The surface of the DUF4252 domain-containing protein covered by this minibinder consisted mainly of β-strands bearing aromatic and aliphatic side chains, bordered by charged residues and a polar loop.

Target sequence: MSIKLLFVSFLISTISFSQVSKSSGLYFAKEFSKDQALYKAKDYVMKHVIGIEEKLIKFDIDPLAAASSGELTSLVYGCDEKNLSGLILGFYGNRWNDAGVIYQAYAFKNLPKDKALEILSKLDRYIDDESKYLSADSDNNNIFFQYDDMTFLIYRDGSVKIRVFWNGFDSEWESTAFGRTKRRFERKIKN

Starting binder, 82 residues: MRELVRFLAQISGLSEEQVREIIRYSRENQGGFSKDVAVFIIYRYLKKLGRKYGISPEQVMAMRIVWRENYDELMDPASDDS

This is the structural model for those sequences.
Amino acid sequence: MSIKLLFVSFLISTISFSQVSKSSGLYFAKEFSKDQALYKAKDYVMKHVIGIEEKLIKFDIDPLAAASSGELTSLVYGCDEKNLSGLILGFYGNRWNDAGVIYQAYAFKNLPKDKALEILSKLDRYIDDESKYLSADSDNNNIFFQYDDMTFLIYRDGSVKIRVFWNGFDSEWESTAFGRTKRRFERKIKN
Amino acid sequence: MRELVRFLAQISGLSEEQVREIIRYSRENQGGFSKDVAVFIIYRYLKKLGRKYGISPEQVMAMRIVWRENYDELMDPASDDS
Repeated sequence: MSIKLLFVSFLISTISFSQVSKSSGLYFAKEFSKDQALYKAKDYVMKHVIGIEEKLIKFDIDPLAAASSGELTSLVYGCDEKNLSGLILGFYGNRWNDAGVIYQAYAFKNLPKDKALEILSKLDRYIDDESKYLSADSDNNNIFFQYDDMTFLIYRDGSVKIRVFWNGFDSEWESTAFGRTKRRFERKIKN
Repeated sequence: MRELVRFLAQISGLSEEQVREIIRYSRENQGGFSKDVAVFIIYRYLKKLGRKYGISPEQVMAMRIVWRENYDELMDPASDDS
């Protein structure tokens, strides 16, 4: 076995075993429970979206859906006092740095209401309008676009899939989890 | 480049010619994508090859890591002479 093959095997094993999360020191993907994900999302919204104050602040946050892999979750939040509402996307698991090294991490993307509605509508419209194109050559036909600091790749692999790229994460948002997110978000925000 | 092609062949069990074909496919199909998206598209192609030609999931992941780490060299045709 060549020294390079041994090095790659060692590097992969080292990455899988020794990687440490950069965000909050939390480590997992498979071990991250639903309750821990919700707790961390609440903490993110409270500290980084609403802001901690010395007075009473009322807010709500509700989970909407999770991708079957557990790598992407969606939640809706609202704070009437500050006129804030929006969508939170929680990314968990493998994160890639600029050097191509993977490590375990989690992070949250805040999409204020108008941006969330726009992107959910665009994704839904593109999936609907381009379903024949995606099916005609599922190996090679892709839809790609960027919104904010996120990138979306839509393709068919058995079913239509959305791959979301953000902040070094790349996570699958299968069509059923996306559909539940959009439906439930729109219902909650409408009210 | 030559050494990188040989390395990819070694970790995958593919021939160097097969590796060069994958590189050509990757360049033709990256379509102005960012590095993250392009590497994911290459990863999808490698998984398809794994199902068809018996490349293990571990070998596919190793190739993805190498591709991401050496993206500029692999995706630049000017590198083919090195």

Binder helix 3 laid V37, F40 and I41 across the strands around target L153 and F165, and extended R44 and K48 toward the target loop at S138 to N142. Binder F33, in the preceding loop, met target F144, while helix 4 gathered M61, R64, I65 and R68 around target W96.

All structures and outcomes here came from computation, with nothing measured in an assay. Each candidate was compared with the parent sequence, the best design at that point.

## Candidate 1: R44E/R64L

R44E/R64L was predicted to bind worse. In the parent sequence, binder R44 hydrogen-bonded to target N142 and the S138 backbone, and binder R64 formed a salt bridge with target D170. No reliable complex was obtained. Glutamate may have been repelled by target D139, but the effects of the paired mutations could not be separated here.

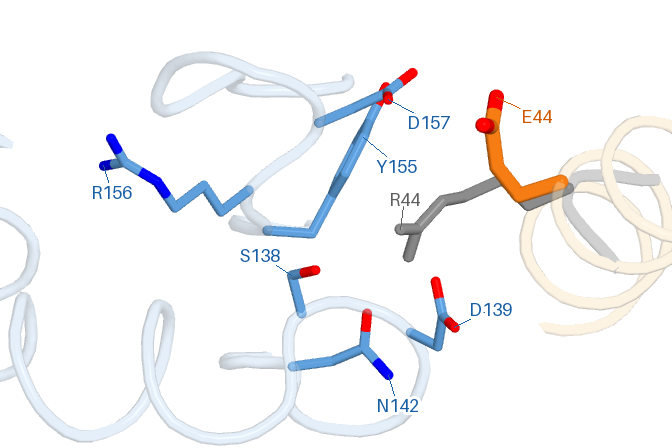
R44E laid onto the parent pose, with the old side chain in gray, the new one in orange and target residues, including S138, D139 and N142, in blue. These views use one predicted model apiece and draw its polar contacts as dashes; some don't hold up in repeat predictions, and the text doesn't count them.

## Candidate 2: F33L

F33L was predicted to be tolerated, without a gain that would displace the parent sequence. Leucine rested against target F144 as phenylalanine had, suggesting that this hydrophobic contact did not require an aromatic ring.

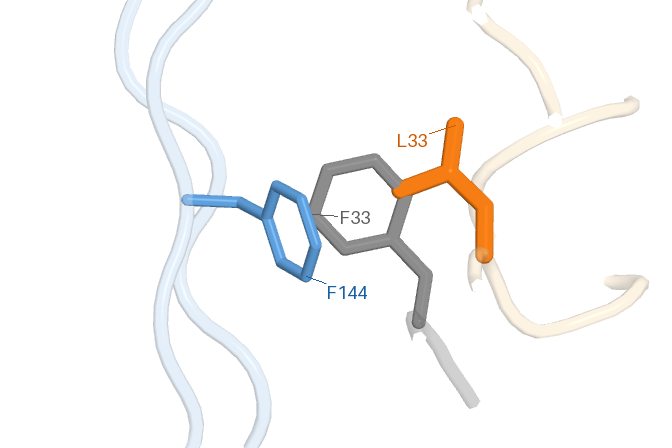
F33L beside target F144.

## Candidate 3: F40E

The F40E candidate was expected to be a weaker binder. The original ring lay against target L153, Y155, R163 and F165, whereas the mutant could not be placed with confidence. Burying a carboxylate in this largely nonpolar site probably cost more than pairing with target R163 could repay.

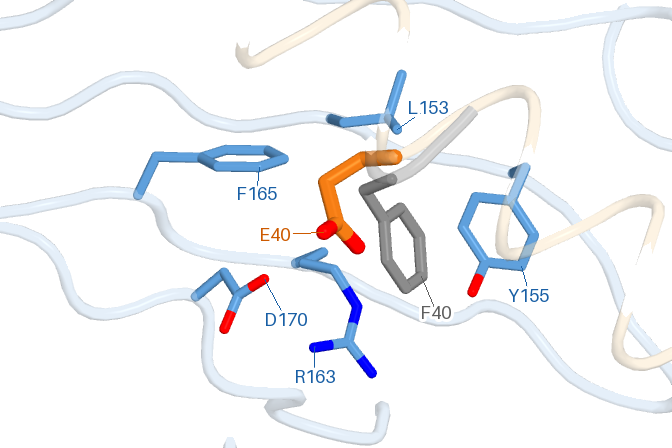
F40E among target L153, Y155, R163 and F165.

## Candidate 4: V37W

V37W was predicted to be damaging. Valine had fitted against target T151, L153 and F165. The much larger indole may have kept helix 3 from seating on the strands, although no dependable pose was available to show this.

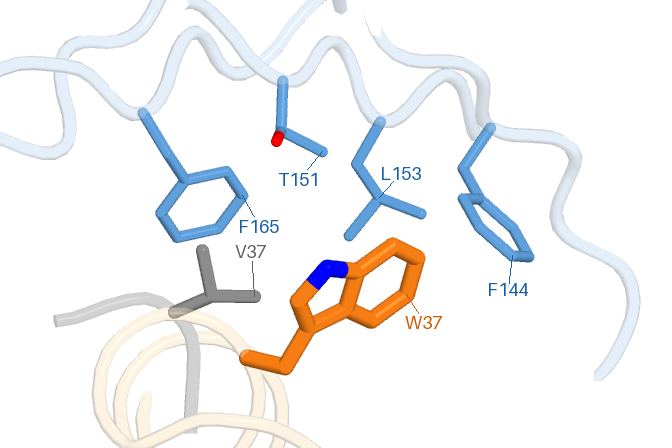
V37W with target F144, T151, L153 and F165.

## Candidate 5: I65L

With I65L, predicted binding was essentially unchanged, and the parent sequence was kept. The pose nevertheless shifted: binder residue 65 exchanged target W96 for L11, and binder R64 and R68 also left W96. New contacts with target V8 and I12 may have compensated, so a similar outcome did not imply an identical interface.

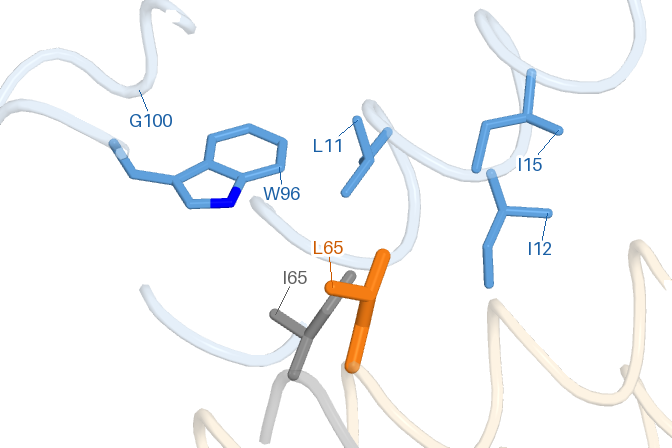
I65L with target L11, I12 and W96.

## Candidate 6: V37A

V37A was predicted to be tolerated and was not adopted. Alanine gave up target T151 and L153 but retained F165 and touched F144, while binder S34 and I41 gained contacts nearby. The site appeared to accommodate a smaller side chain more readily than a larger one.

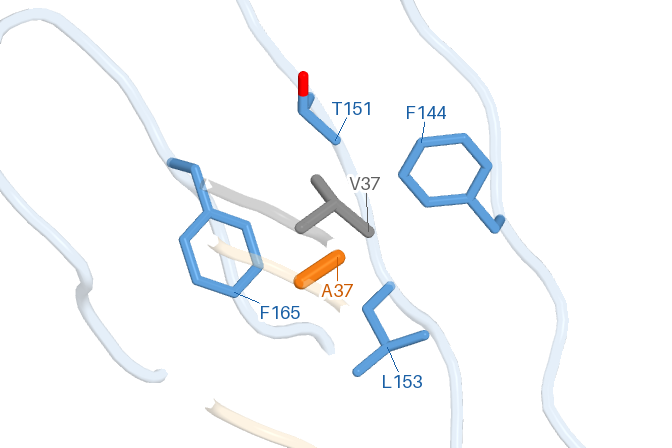
V37A with target F144, T151, L153 and F165.

## Candidate 7: R64I

The R64I candidate was expected to bind about as well as the parent sequence, which stayed in place. Isoleucine remained against target W96 but lost the salt bridge to D170. Removing a positive charge near target R163 may have offset that loss.

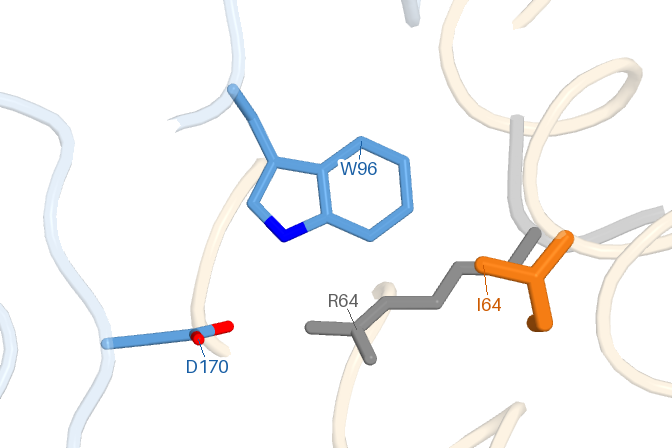
R64I beside target W96 and D170.

## Candidate 8: R44I

R44I was predicted to bind worse. Isoleucine could not supply arginine's hydrogen bonds to target S138 and N142, and the arrangement of the complex became uncertain. Together with the neutral R64I, this pointed to binder position 44 as the likelier source of the loss in the first candidate.

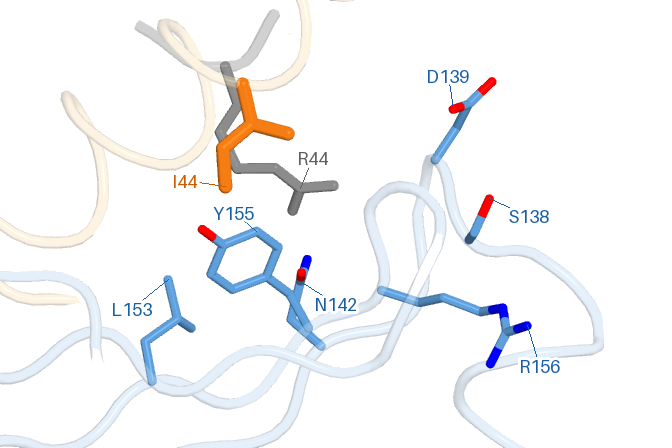
R44I near target S138, D139, N142 and Y155.

## Candidate 9: E3I/V37L

Combining E3I and V37L was predicted to be damaging, and no reliable pose emerged. Binder E3, in helix 1, had no persistent target contact, whereas V37 sat directly on the strands. Crowding by leucine would fit the tryptophan and alanine results, but an effect of E3I could not be excluded.

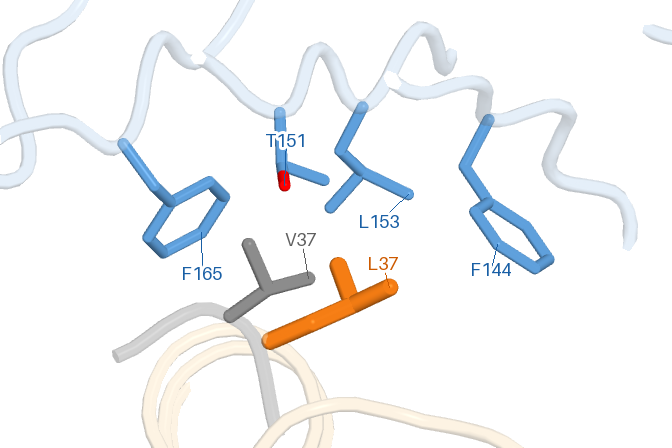
V37L with target F144, T151, L153 and F165.

## Candidate 10: E69Q

E69Q was predicted to be advantageous and entered the parent sequence. In helix 4, glutamate had only grazed target A99, and glutamine was similarly marginal against target V8, A99 and G100. Neutralizing a charge at the rim may have helped, but these faint contacts did not explain the gain.

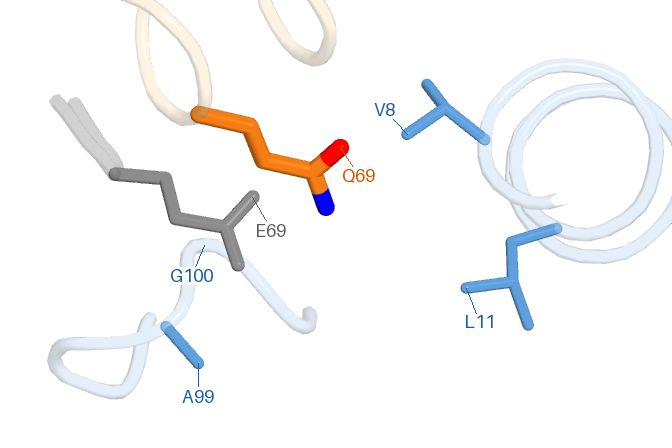
E69Q near target V8, A99 and G100.

## Candidate 11: S34P

Adding S34P gave a candidate expected to be a stronger binder, and it was carried forward. Serine had made no lasting contact, whereas proline lay against target F144. Its ring offered nonpolar surface and may have stiffened the loop before helix 3, apparently outweighing the loss of hydrogen bonds from binder R44 to target N142 and from binder R68 to the target N97 backbone.

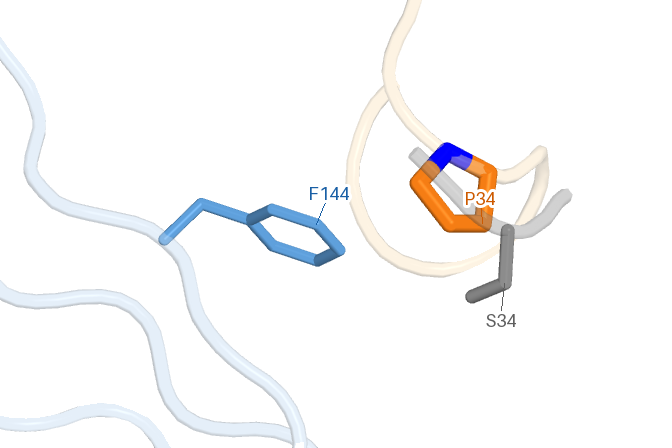
S34P beside target F144.

## Candidate 12: F40N

F40N was predicted to bind far worse. Asparagine still touched target R163 and F165 and added a hydrogen bond to D170, but no longer reached L153 or Y155. The hydrogen bonds of binder R44 were also rearranged. As with glutamate, a polar group seemed a poor substitute for a broad hydrophobic ring.

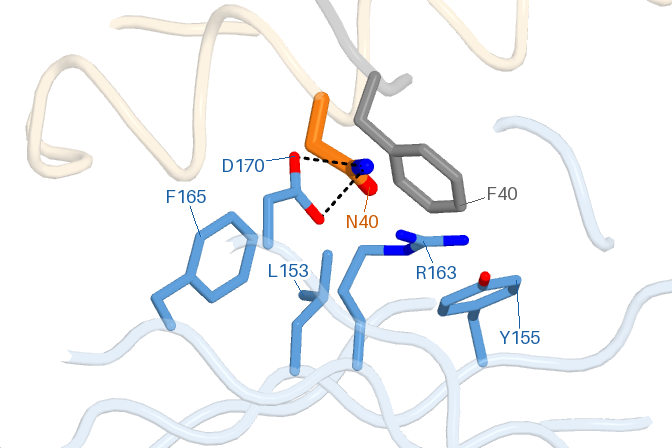
F40N among target L153, Y155, R163, F165 and D170.

## Candidate 13: F7L/I41L

The F7L/I41L pair was predicted to be neutral and was not retained. Binder position 7 acquired a contact with target V8, and binder L41 kept target L153 while adding N142. Binder V37 meanwhile lost the contact it had by then formed with target F144, so the changes may have balanced out.

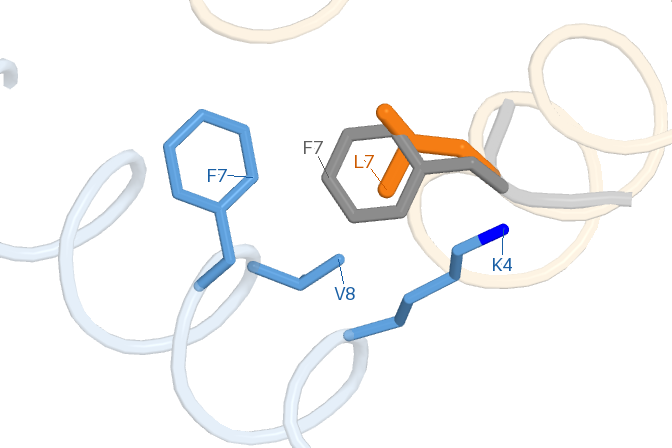
F7L, with the old binder laid onto the new pose, near target K4, F7 and V8.

## Candidate 14: L4R/F33Y

L4R/F33Y was predicted to bind better and became the parent sequence. Binder position 4 made no consistent target contact in either form, and tyrosine met target F144 as phenylalanine had. Binder R44 and R68 regained their hydrogen bonds to target N142 and N97, respectively, although R44 lost one to the target R156 backbone. The benefit may have been indirect and could not be assigned to either mutation alone.

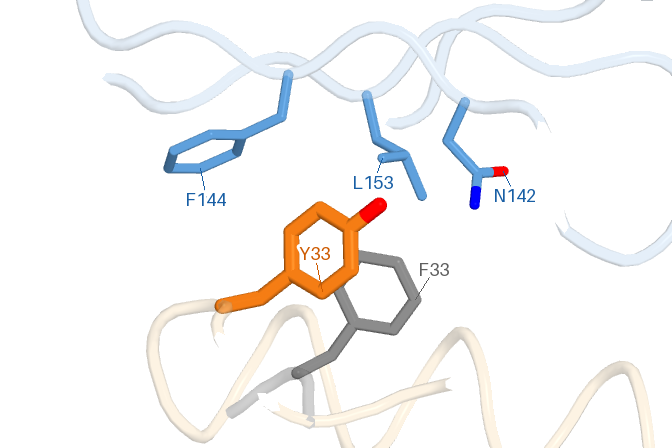
F33Y with target N142, F144 and L153.

## Candidate 15: I65M

I65M was predicted to be tolerated, leaving the parent sequence unchanged. Isoleucine had touched target W96 and I102, and methionine kept only W96. Nearby, binder Q69 gained a hydrogen bond to the target G100 backbone as binder R68 lost its bond to target N97. Like I65L, this suggested some latitude among hydrophobic residues of similar size.

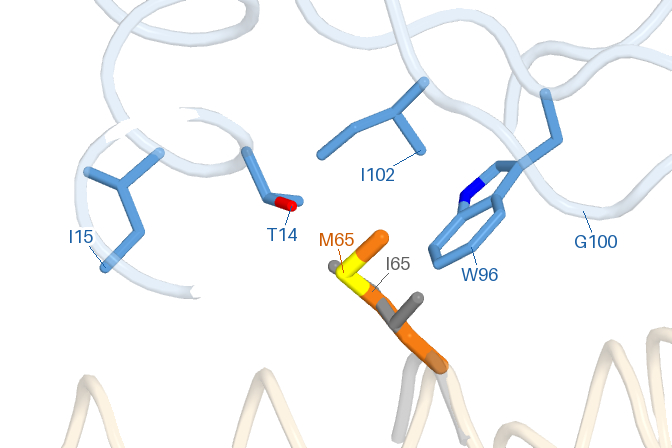
I65M with target W96, G100 and I102.

## Candidate 16: R44W

The R44W candidate was expected to be a much weaker binder. Tryptophan lay against target D139, Y155 and D157 but made neither of arginine's hydrogen bonds to S138 and N142. In keeping with R44I, nonpolar bulk appeared unable to replace a flexible, positively charged donor beside this polar loop.

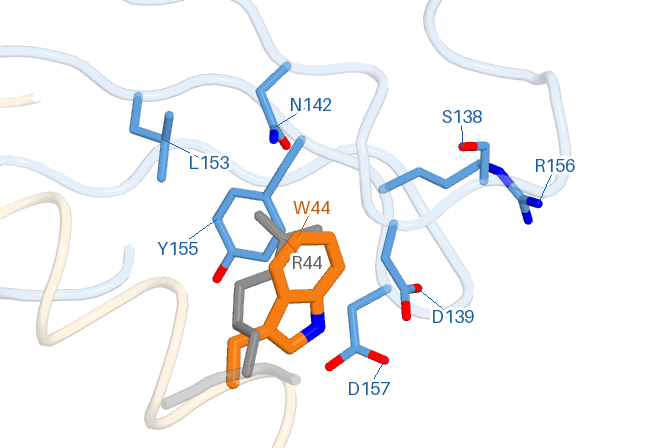
R44W with target S138, D139, N142, Y155 and D157.

## Candidate 17: R64Y

R64Y was predicted to be damaging. Tyrosine stayed on target W96 and replaced the salt bridge to D170 with a hydrogen bond. Binder R68 paired with D170 and lost its bond to target N97, while binder Y25 lost its bond to target N140. Because isoleucine had been tolerated in an earlier parent sequence, disturbance by the rigid ring seemed a likelier cause than loss of charge.

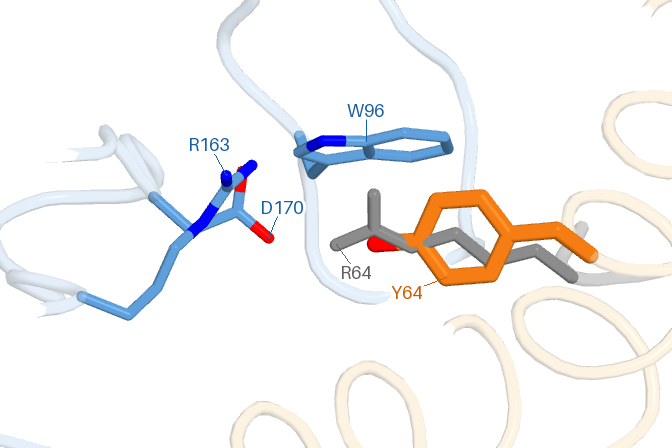
R64Y with target W96, R163 and D170.

## The resulting design and the target's preferences

The best design was candidate 14, which carried L4R/F33Y/S34P/E69Q. It was predicted to bind far better than the starting sequence, with a confidently modelled interface.

Final sequence: MRERVRFLAQISGLSEEQVREIIRYSRENQGGYPKDVAVFIIYRYLKKLGRKYGISPEQVMAMRIVWRQNYDELMDPASDDS

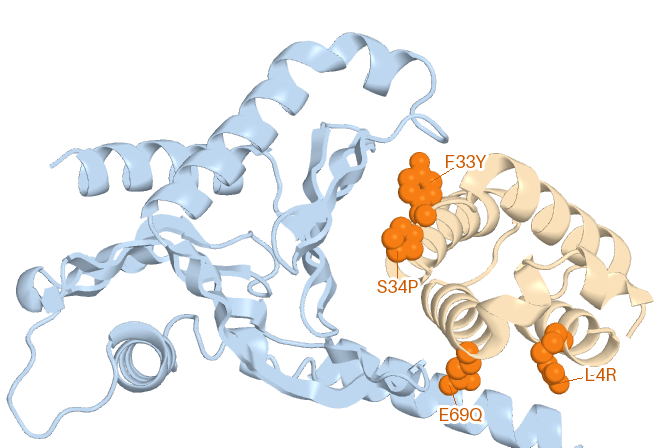
The final complex, with the target in pale blue, the binder in pale orange and side chains that differ from the start as orange spheres.

The predictions favored a binder anchored through helix 3, with phenylalanine at position 40 covering target L153, Y155 and F165, and arginine at 44 donating hydrogen bonds to the adjacent target loop. Binder position 37 suited a small nonpolar residue, valine or alanine. Target F144 was best served by proline at binder position 34, alongside an aromatic residue or leucine at 33; tyrosine there was favored in combination with L4R, the only setting in which it was tried.

Helix 4 had more freedom around target W96, accepting arginine or isoleucine at binder position 64 and medium-sized hydrophobic residues at 65, while glutamine was preferred to glutamate at 69. The predictions argued against polar or acidic residues at binder position 40, replacement of the arginine at 44, added bulk at 37 and tyrosine at 64.